User: The target is an OmpA-like domain-containing protein from Betaproteobacteria.

Target sequence: MLAAAPFRPHSTTWRAALRRTALAGCMAALPLAALAADPPVDLGEKVPEAQAINEGLFPEDACKELEQAGYKCMGFKPAVRFSLPTATFKLGSAELPDLLRAQLDRFAEVLRGKRGSGRVVRIEGHADATGSEDVNLPLSQKRAEAVKEYLVKNGADPGMLQAVGMGSKALKVTKDPAAAENRRVEIGRQQAP

Starting minibinder sequence: SEEEEKERKEMIKFLRDLQKLVRKKLKEMSESGSSDEKEIEELLEMDIFIQRQLERYLFPNSQ

Computed backbone of the complex, before any changes:
Amino acid sequence: MLAAAPFRPHSTTWRAALRRTALAGCMAALPLAALAADPPVDLGEKVPEAQAINEGLFPEDACKELEQAGYKCMGFKPAVRFSLPTATFKLGSAELPDLLRAQLDRFAEVLRGKRGSGRVVRIEGHADATGSEDVNLPLSQKRAEAVKEYLVKNGADPGMLQAVGMGSKALKVTKDPAAAENRRVEIGRQQAP
Amino acid sequence: SEEEEKERKEMIKFLRDLQKLVRKKLKEMSESGSSDEKEIEELLEMDIFIQRQLERYLFPNSQ
């Protein structure tokens, strides 16, 4: 005879106002891609704030403050993958360009705060489909390793970083295999099986 | 555009400041042993909503 009443959030005018504001801004029909994995966030030439990287790579950490206060945290989303363009690498080189180093300084700032957490961040090097995989795979690996080495030099825990060269196996722009957008480093959380 | 990016950054700052205020209140209620479950539930729902809006502005490619 136990009727478990469902938890009912208390209705307030501010909740109605916030929902109406959000709905008013979203009038277009949404595409039917809701089941697809979210695409990587392309940083382009932007150097993001460390806080944005932290919120993207470690969204579960936003819950720590609430959980330490004794509350359940119900609202975080899966970690984001970041795409960092590498078009400014010199031909055949793994030497990090200035823009990429500036972006990586912000990643290093975040990763310094996560030392010893047991979480793994995967660094993927990607090439476009110009040239052979015999060249693209080793070069993309060297570039991923250079990124890892830079992050470790700047205080990241080497046990938290996995550098993998992908060659041209996973193109971002499949319709144009030679597109510069395919030349990138992706940084994201290693997903558990 | 530069104007759209400025508005986006301002919205992100506003949302972060609002969430900080909500979380400060939740922390104060926890430390004082508050039993106002109604206010706690409202604040937690507000925190979830703010977090979702932050993620939309921070990571727009997820649209």

All structures and binding outcomes here are computed, not measured. What does K38P do to the binder?

Expert: It leaves the prediction about level, so the starting design remains the baseline. Neither the binder's Lys38, in helix 2, nor the proline replacing it keeps a steady contact with the target, although the pose shifts.

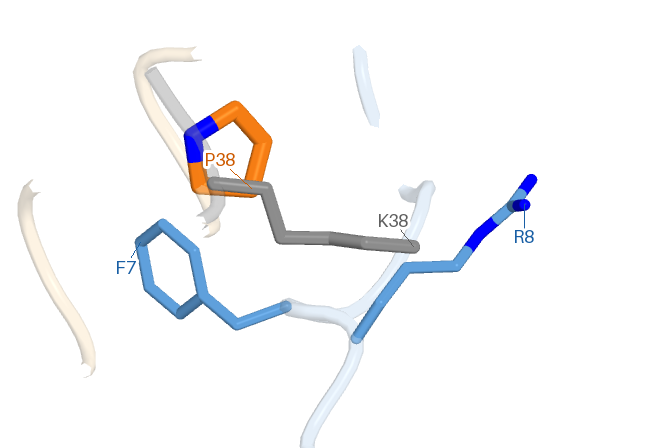
K38P near target Phe7 and Arg8, with the old binder laid onto the new pose, the old side chain gray, the new one orange and target residues blue. In every panel, a dashed line is a polar contact in that particular model; the text counts only contacts that most of the models share.

User: What about Q19R, in helix 1?

Expert: This candidate comes out ahead in the prediction and becomes the baseline. The binder's Gln19 has no lasting contact, while Arg19 just grazes target Ala62 in a shifted pose. Arginine adds reach and positive charge, but so light a touch does not explain the gain.

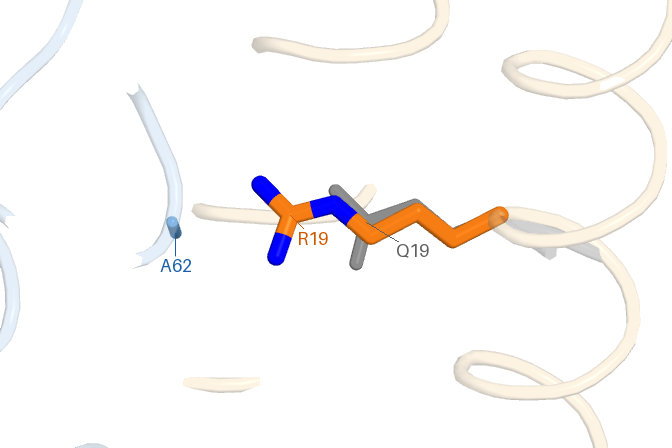
Q19R beside target Ala62.

User: With Arg19 in place, how does E5D/D47H fare?

Expert: Predicted binding is about the same, and neither mutation is kept. In helix 1, shortening Glu5 removes a faint contact with target Lys46. In helix 2, Asp47 only brushes target Leu66, whereas His47 rests against both Ala62 and Leu66.

As the pose moves, binder Arg19 gains a salt bridge to target Glu55, but binder Arg23 loses its bridge to target Glu65. Such gains and losses may cancel.

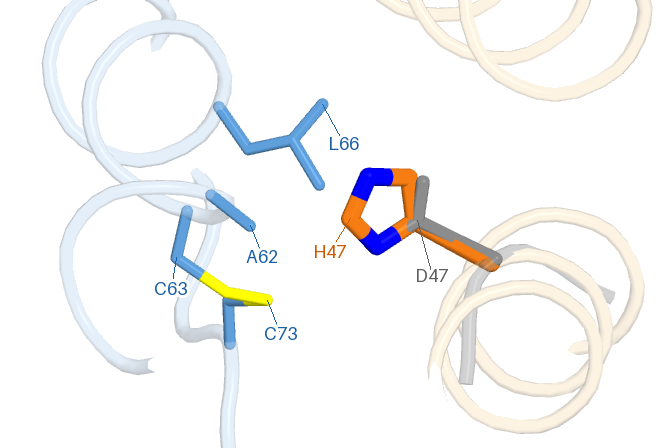
D47H with target Ala62, Cys63, Leu66 and Cys73, the old binder overlaid on the new pose.

User: And S30D/F59W?

Expert: The modelled interaction gets weaker, so the baseline stands. In helix 1, Asp30 stays against target Ala69 and Tyr71 but lacks the serine's hydrogen bond to the Ala69 backbone. In the binder's tail loop, Trp59 keeps the phenylalanine's contacts with target Val41, Ala52 and Phe82 but loses Glu55, Gly56 and Val80. The lost bond or an awkward fit of the larger ring could be responsible, and the pair cannot separate them.

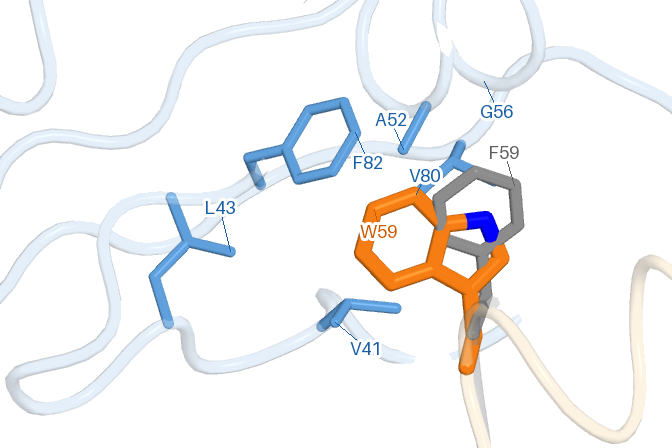
F59W among target Val41, Leu43, Ala52, Gly56, Val80 and Phe82, the old binder overlaid on the new pose.

User: What happens with L44F?

Expert: It is a far poorer predicted binder and is dropped. Leu44, in binder helix 2, lies against target Tyr71. With phenylalanine there, the binder cannot be placed reliably, so there are no new contacts to interpret. One possibility is that the rigid ring does not fit a space that suits leucine.

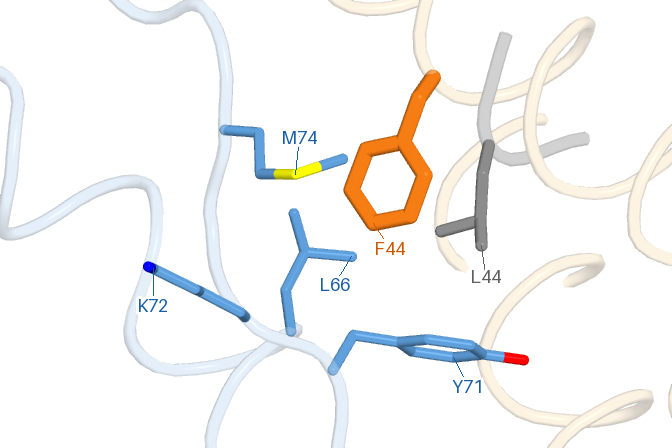
L44F with target Leu66, Tyr71, Lys72 and Met74.

User: How does D47E compare with the baseline?

Expert: It comes out behind in the prediction and is not kept. The longer Glu47 settles against target Leu66, which aspartate only skims, but this brings a negative charge up to a hydrophobic side chain, plausibly at a cost. The pose also shifts, and binder Phe59 loses contact with target Glu55.

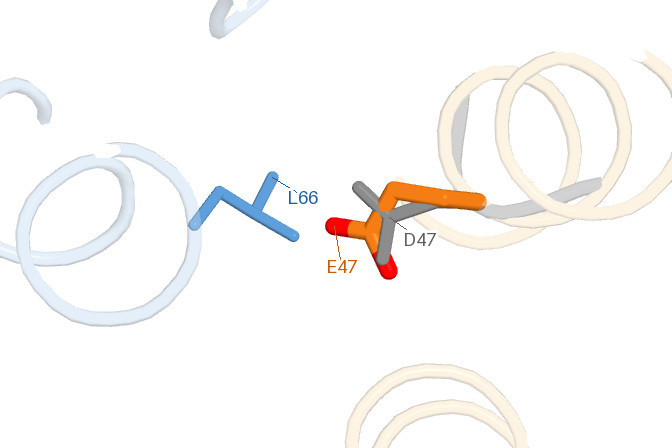
D47E beside target Leu66, the old binder overlaid on the new pose.

User: And D47F?

Expert: The modelled interaction gets stronger, and Phe47 joins Arg19 in the baseline. Where aspartate hardly reaches target Leu66, the ring sits against Ala62, Cys63 and Leu66. In the adjusted pose, binder Arg19 forms a salt bridge with target Glu55 and binder Leu26 meets target Leu66, though some packing against target Ala69 and Met74 is lost.

This patch seems to prefer a nonpolar partner. That would fit glutamate falling behind, the polar histidine ring drawing level in its paired candidate, and phenylalanine moving ahead.

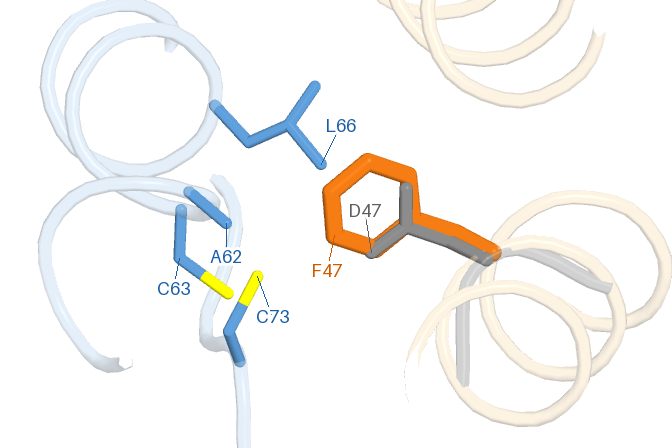
D47F with target Ala62, Cys63, Leu66 and Cys73, the old binder overlaid on the new pose.

User: What does reversing a charge with K38E do?

Expert: The prediction hardly moves, so Lys38 stays. Neither side chain holds a contact with the target, which may be why the sign of the charge makes little difference.

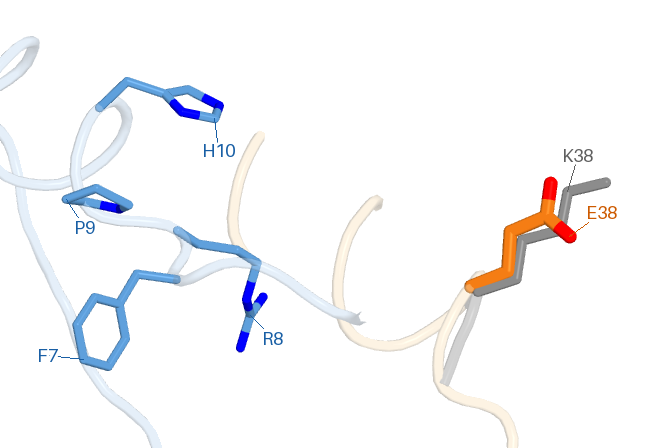
K38E near target Phe7, Arg8, Pro9 and His10.

User: What about E42N/Q63R?

Expert: This candidate ties with the baseline in the prediction and is set aside. In binder helix 2, Asn42 loses the glutamate's glancing contact with target Arg15. At the binder's C-terminus, Gln63 brushes target Asp38 and Pro39, and Arg63 brushes only Asp38. The pose shifts, but both positions look peripheral.

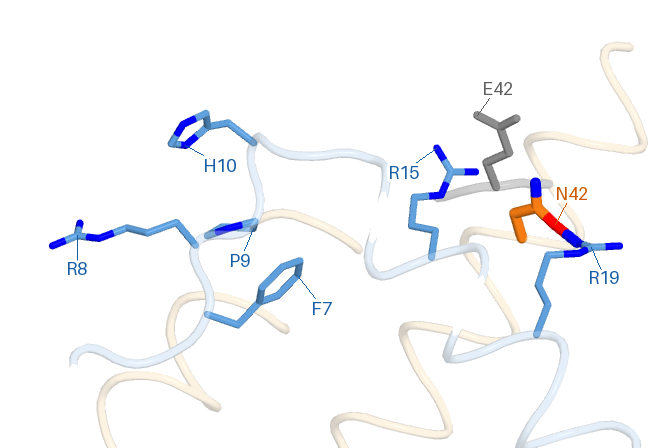
E42N near target Phe7, Arg8, Pro9, His10, Arg15 and Arg19.

User: How does E39M do?

Expert: Modelled binding is essentially unchanged, and Glu39 is retained. This helix 2 position makes no stable contact as either residue, so the added hydrophobic surface apparently finds no partner.

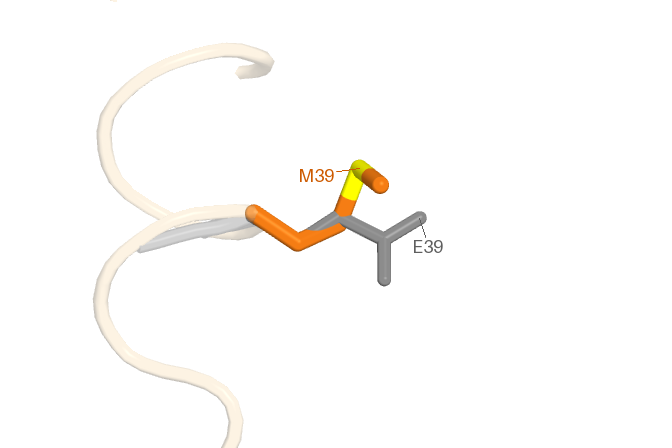
E39M, the old binder overlaid on the new pose, with no target residue close enough to draw.

User: And E42R?

Expert: It is neither a better nor a poorer predicted binder, so the baseline holds. Binder Glu42 lightly touches target Arg15, and Arg42 gives that up as the pose shifts. Since both removing and reversing the charge are tolerated, that contact probably contributes little.

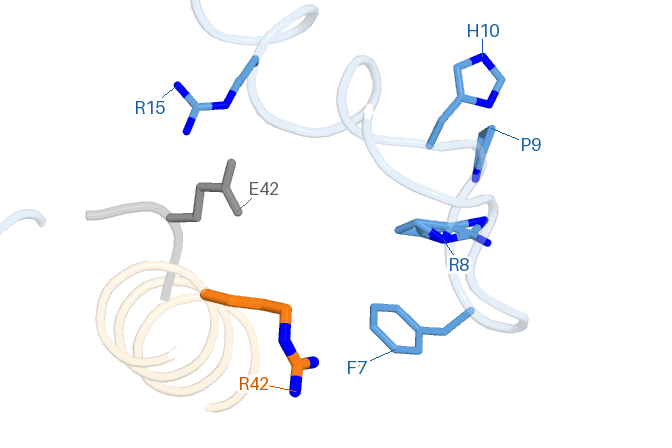
E42R near target Phe7, Arg8, Pro9, His10 and Arg15.

User: What does R52N do?

Expert: It gives a better predicted binder and is carried forward. Arg52, in binder helix 2, hydrogen bonds to the backbone of target Gly75. Asn52 keeps that bond, adds another to the Lys77 backbone, and nestles against Phe76 and Lys77. A short amide can both donate and accept hydrogen bonds, which probably suits the exposed backbone of this target loop.

Nearby, binder Ile48 gains packing against target Cys73 and Gly75. Less favorably, the binder's Glu55 now sits close to the like-charged target Asp38.

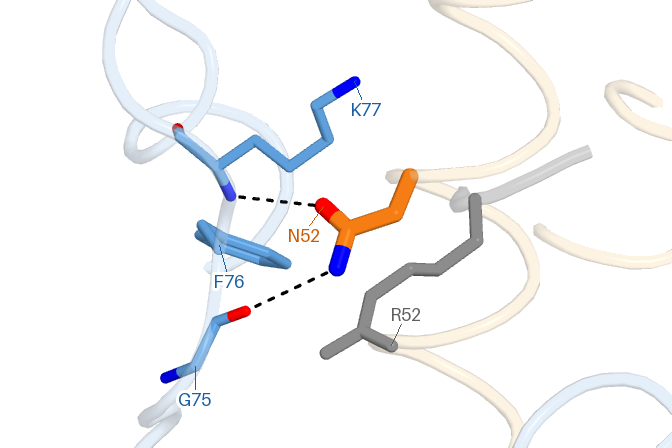
R52N with target Gly75, Phe76 and Lys77.

User: How does I48A/E55I fare?

Expert: The pair comes out ahead in the prediction, and both helix 2 mutations enter the baseline. Ile48 covers target Cys73 through Phe76, while Ala48 touches only Gly75 and Phe76. The binder's Glu55 lies against target Lys77 and Val80, with a salt bridge to the lysine. Ile55 gives those up, escapes the like-charge approach to target Asp38, and rests against the target's own Glu55.

Binder Arg23 also gains a hydrogen bond to the backbone of target Ala62, while binder Phe47 loses target Cys63. Less repulsion or a closer fit of the helix could explain the result, but neither mutation can be credited alone.

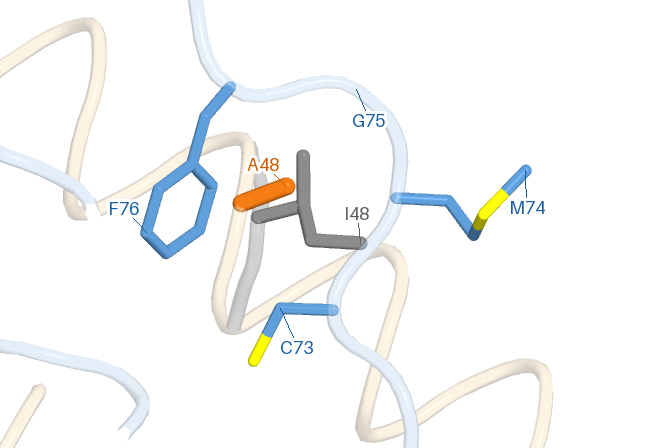
I48A with target Cys73, Met74, Gly75 and Phe76.

User: What about A48G?

Expert: Predicted binding stays about level, and Ala48 remains. Alanine sits against target Gly75 and Phe76, whereas glycine only grazes Met74 and Phe76 in a shifted pose. The methyl group's packing therefore seems dispensable.

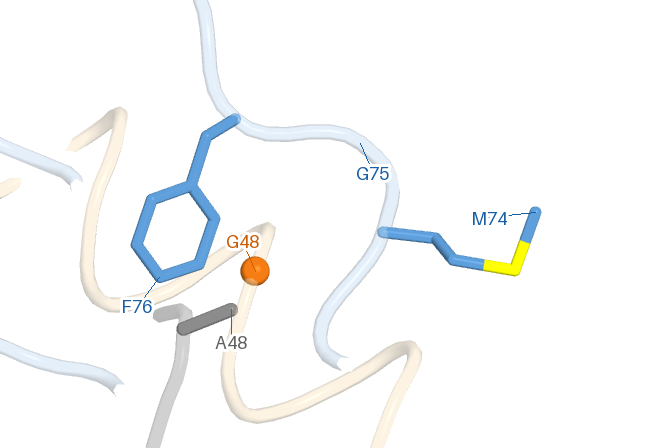
A48G with target Met74, Gly75 and Phe76.

User: And E42Y/A48V?

Expert: The modelled interaction is about as strong as before, so neither mutation is adopted. Binder position 42 has no steady partner as glutamate or tyrosine. Val48 extends the alanine's contacts to target Cys73 and Met74, but in the shifted pose binder Arg23 loses its bond to target Ala62, and binder Phe47 leaves target Phe76. The extra packing may simply be traded for contacts elsewhere.

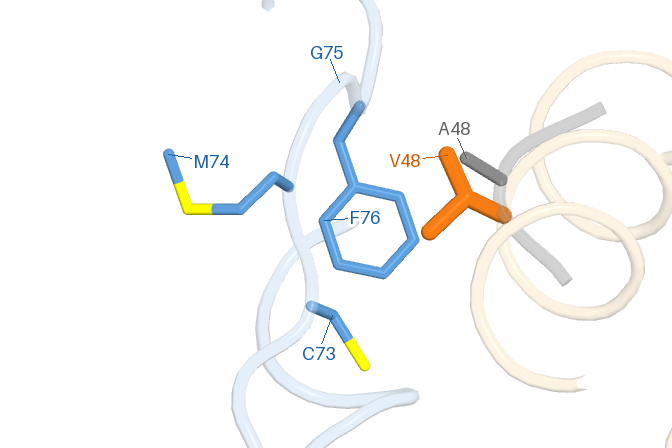
A48V with target Cys73, Met74, Gly75 and Phe76.

User: What does F49S do?

Expert: It makes no real difference to the prediction, and the baseline is unchanged. Phe49, in binder helix 2, has no persistent target contact, and serine only skims target Cys26. The pose shifts and binder Phe59 picks up target Pro48, without evident benefit.

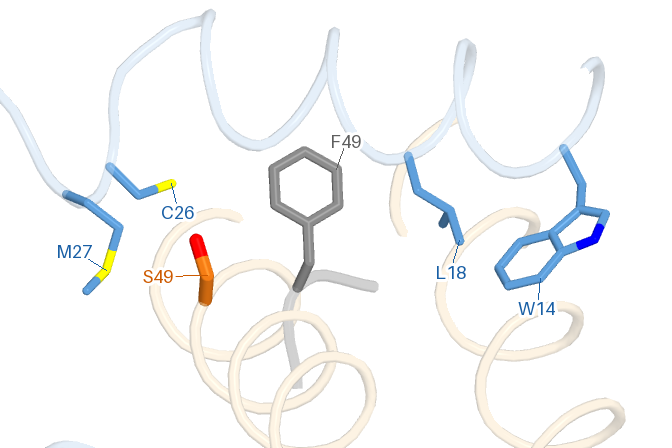
F49S near target Trp14, Leu18, Cys26 and Met27.

User: And F49L?

Expert: This candidate also draws level in the prediction, so Phe49 stays. Leucine, like phenylalanine, holds no steady contact here, suggesting that the interface depends little on this side chain.

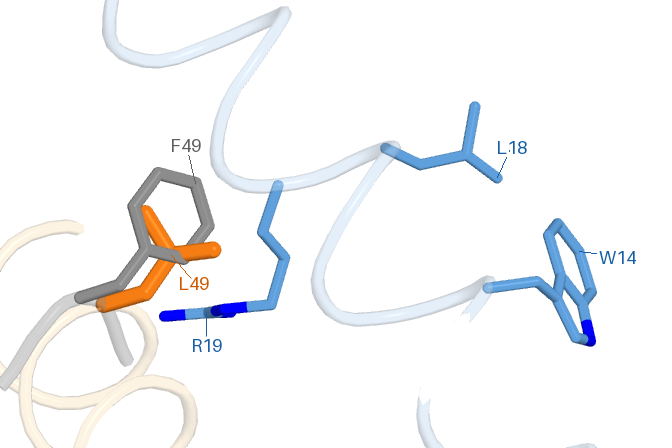
F49L near target Trp14, Leu18 and Arg19.

User: Which design is best overall, and what does this target want from a binder?

Expert: The best carries Q19R/D47F/I48A/R52N/E55I. It is a far better predicted binder than the start, with a confidently modelled interface.

Final sequence: SEEEEKERKEMIKFLRDLRKLVRKKLKEMSESGSSDEKEIEELLEMFAFIQNQLIRYLFPNSQ

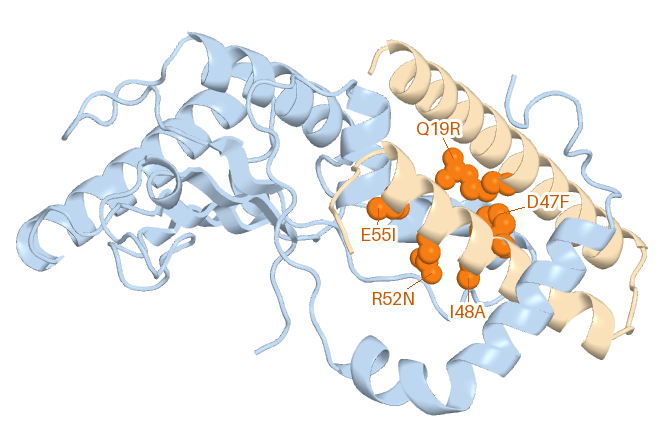
The whole final complex, with the target pale blue, the binder pale orange and side chains that differ from the start as orange spheres.

The predictions favor nonpolar packing around target Ala62, Leu66, Tyr71 and Phe76. Binder Phe47 supplies a hydrophobic ring there, while Leu26, Ile40 and Leu44 gather around target Tyr71. Farther along, binder Phe59 sits against target Val41, Ala52 and Phe82.

Around that packing, they favor positive side chains on helix 1: Arg16 and Arg19 pair with target Glu55, and Lys27 with target Glu65. Hydrogen bonds to the target backbone come from binder Arg23 and the short polar residues Ser30 and Asn52. Single mutations support Arg19, Leu44, Phe47 and Asn52, whereas Ala48 and Ile55 are favored as a pair, and the other roles rest mainly on modelled contacts.

The predictions argue against an acidic residue at binder position 47, phenylalanine at 44, and the combination S30D/F59W. Positions 38, 39, 42 and 49 tolerate the substitutions tried but offer no predicted gain.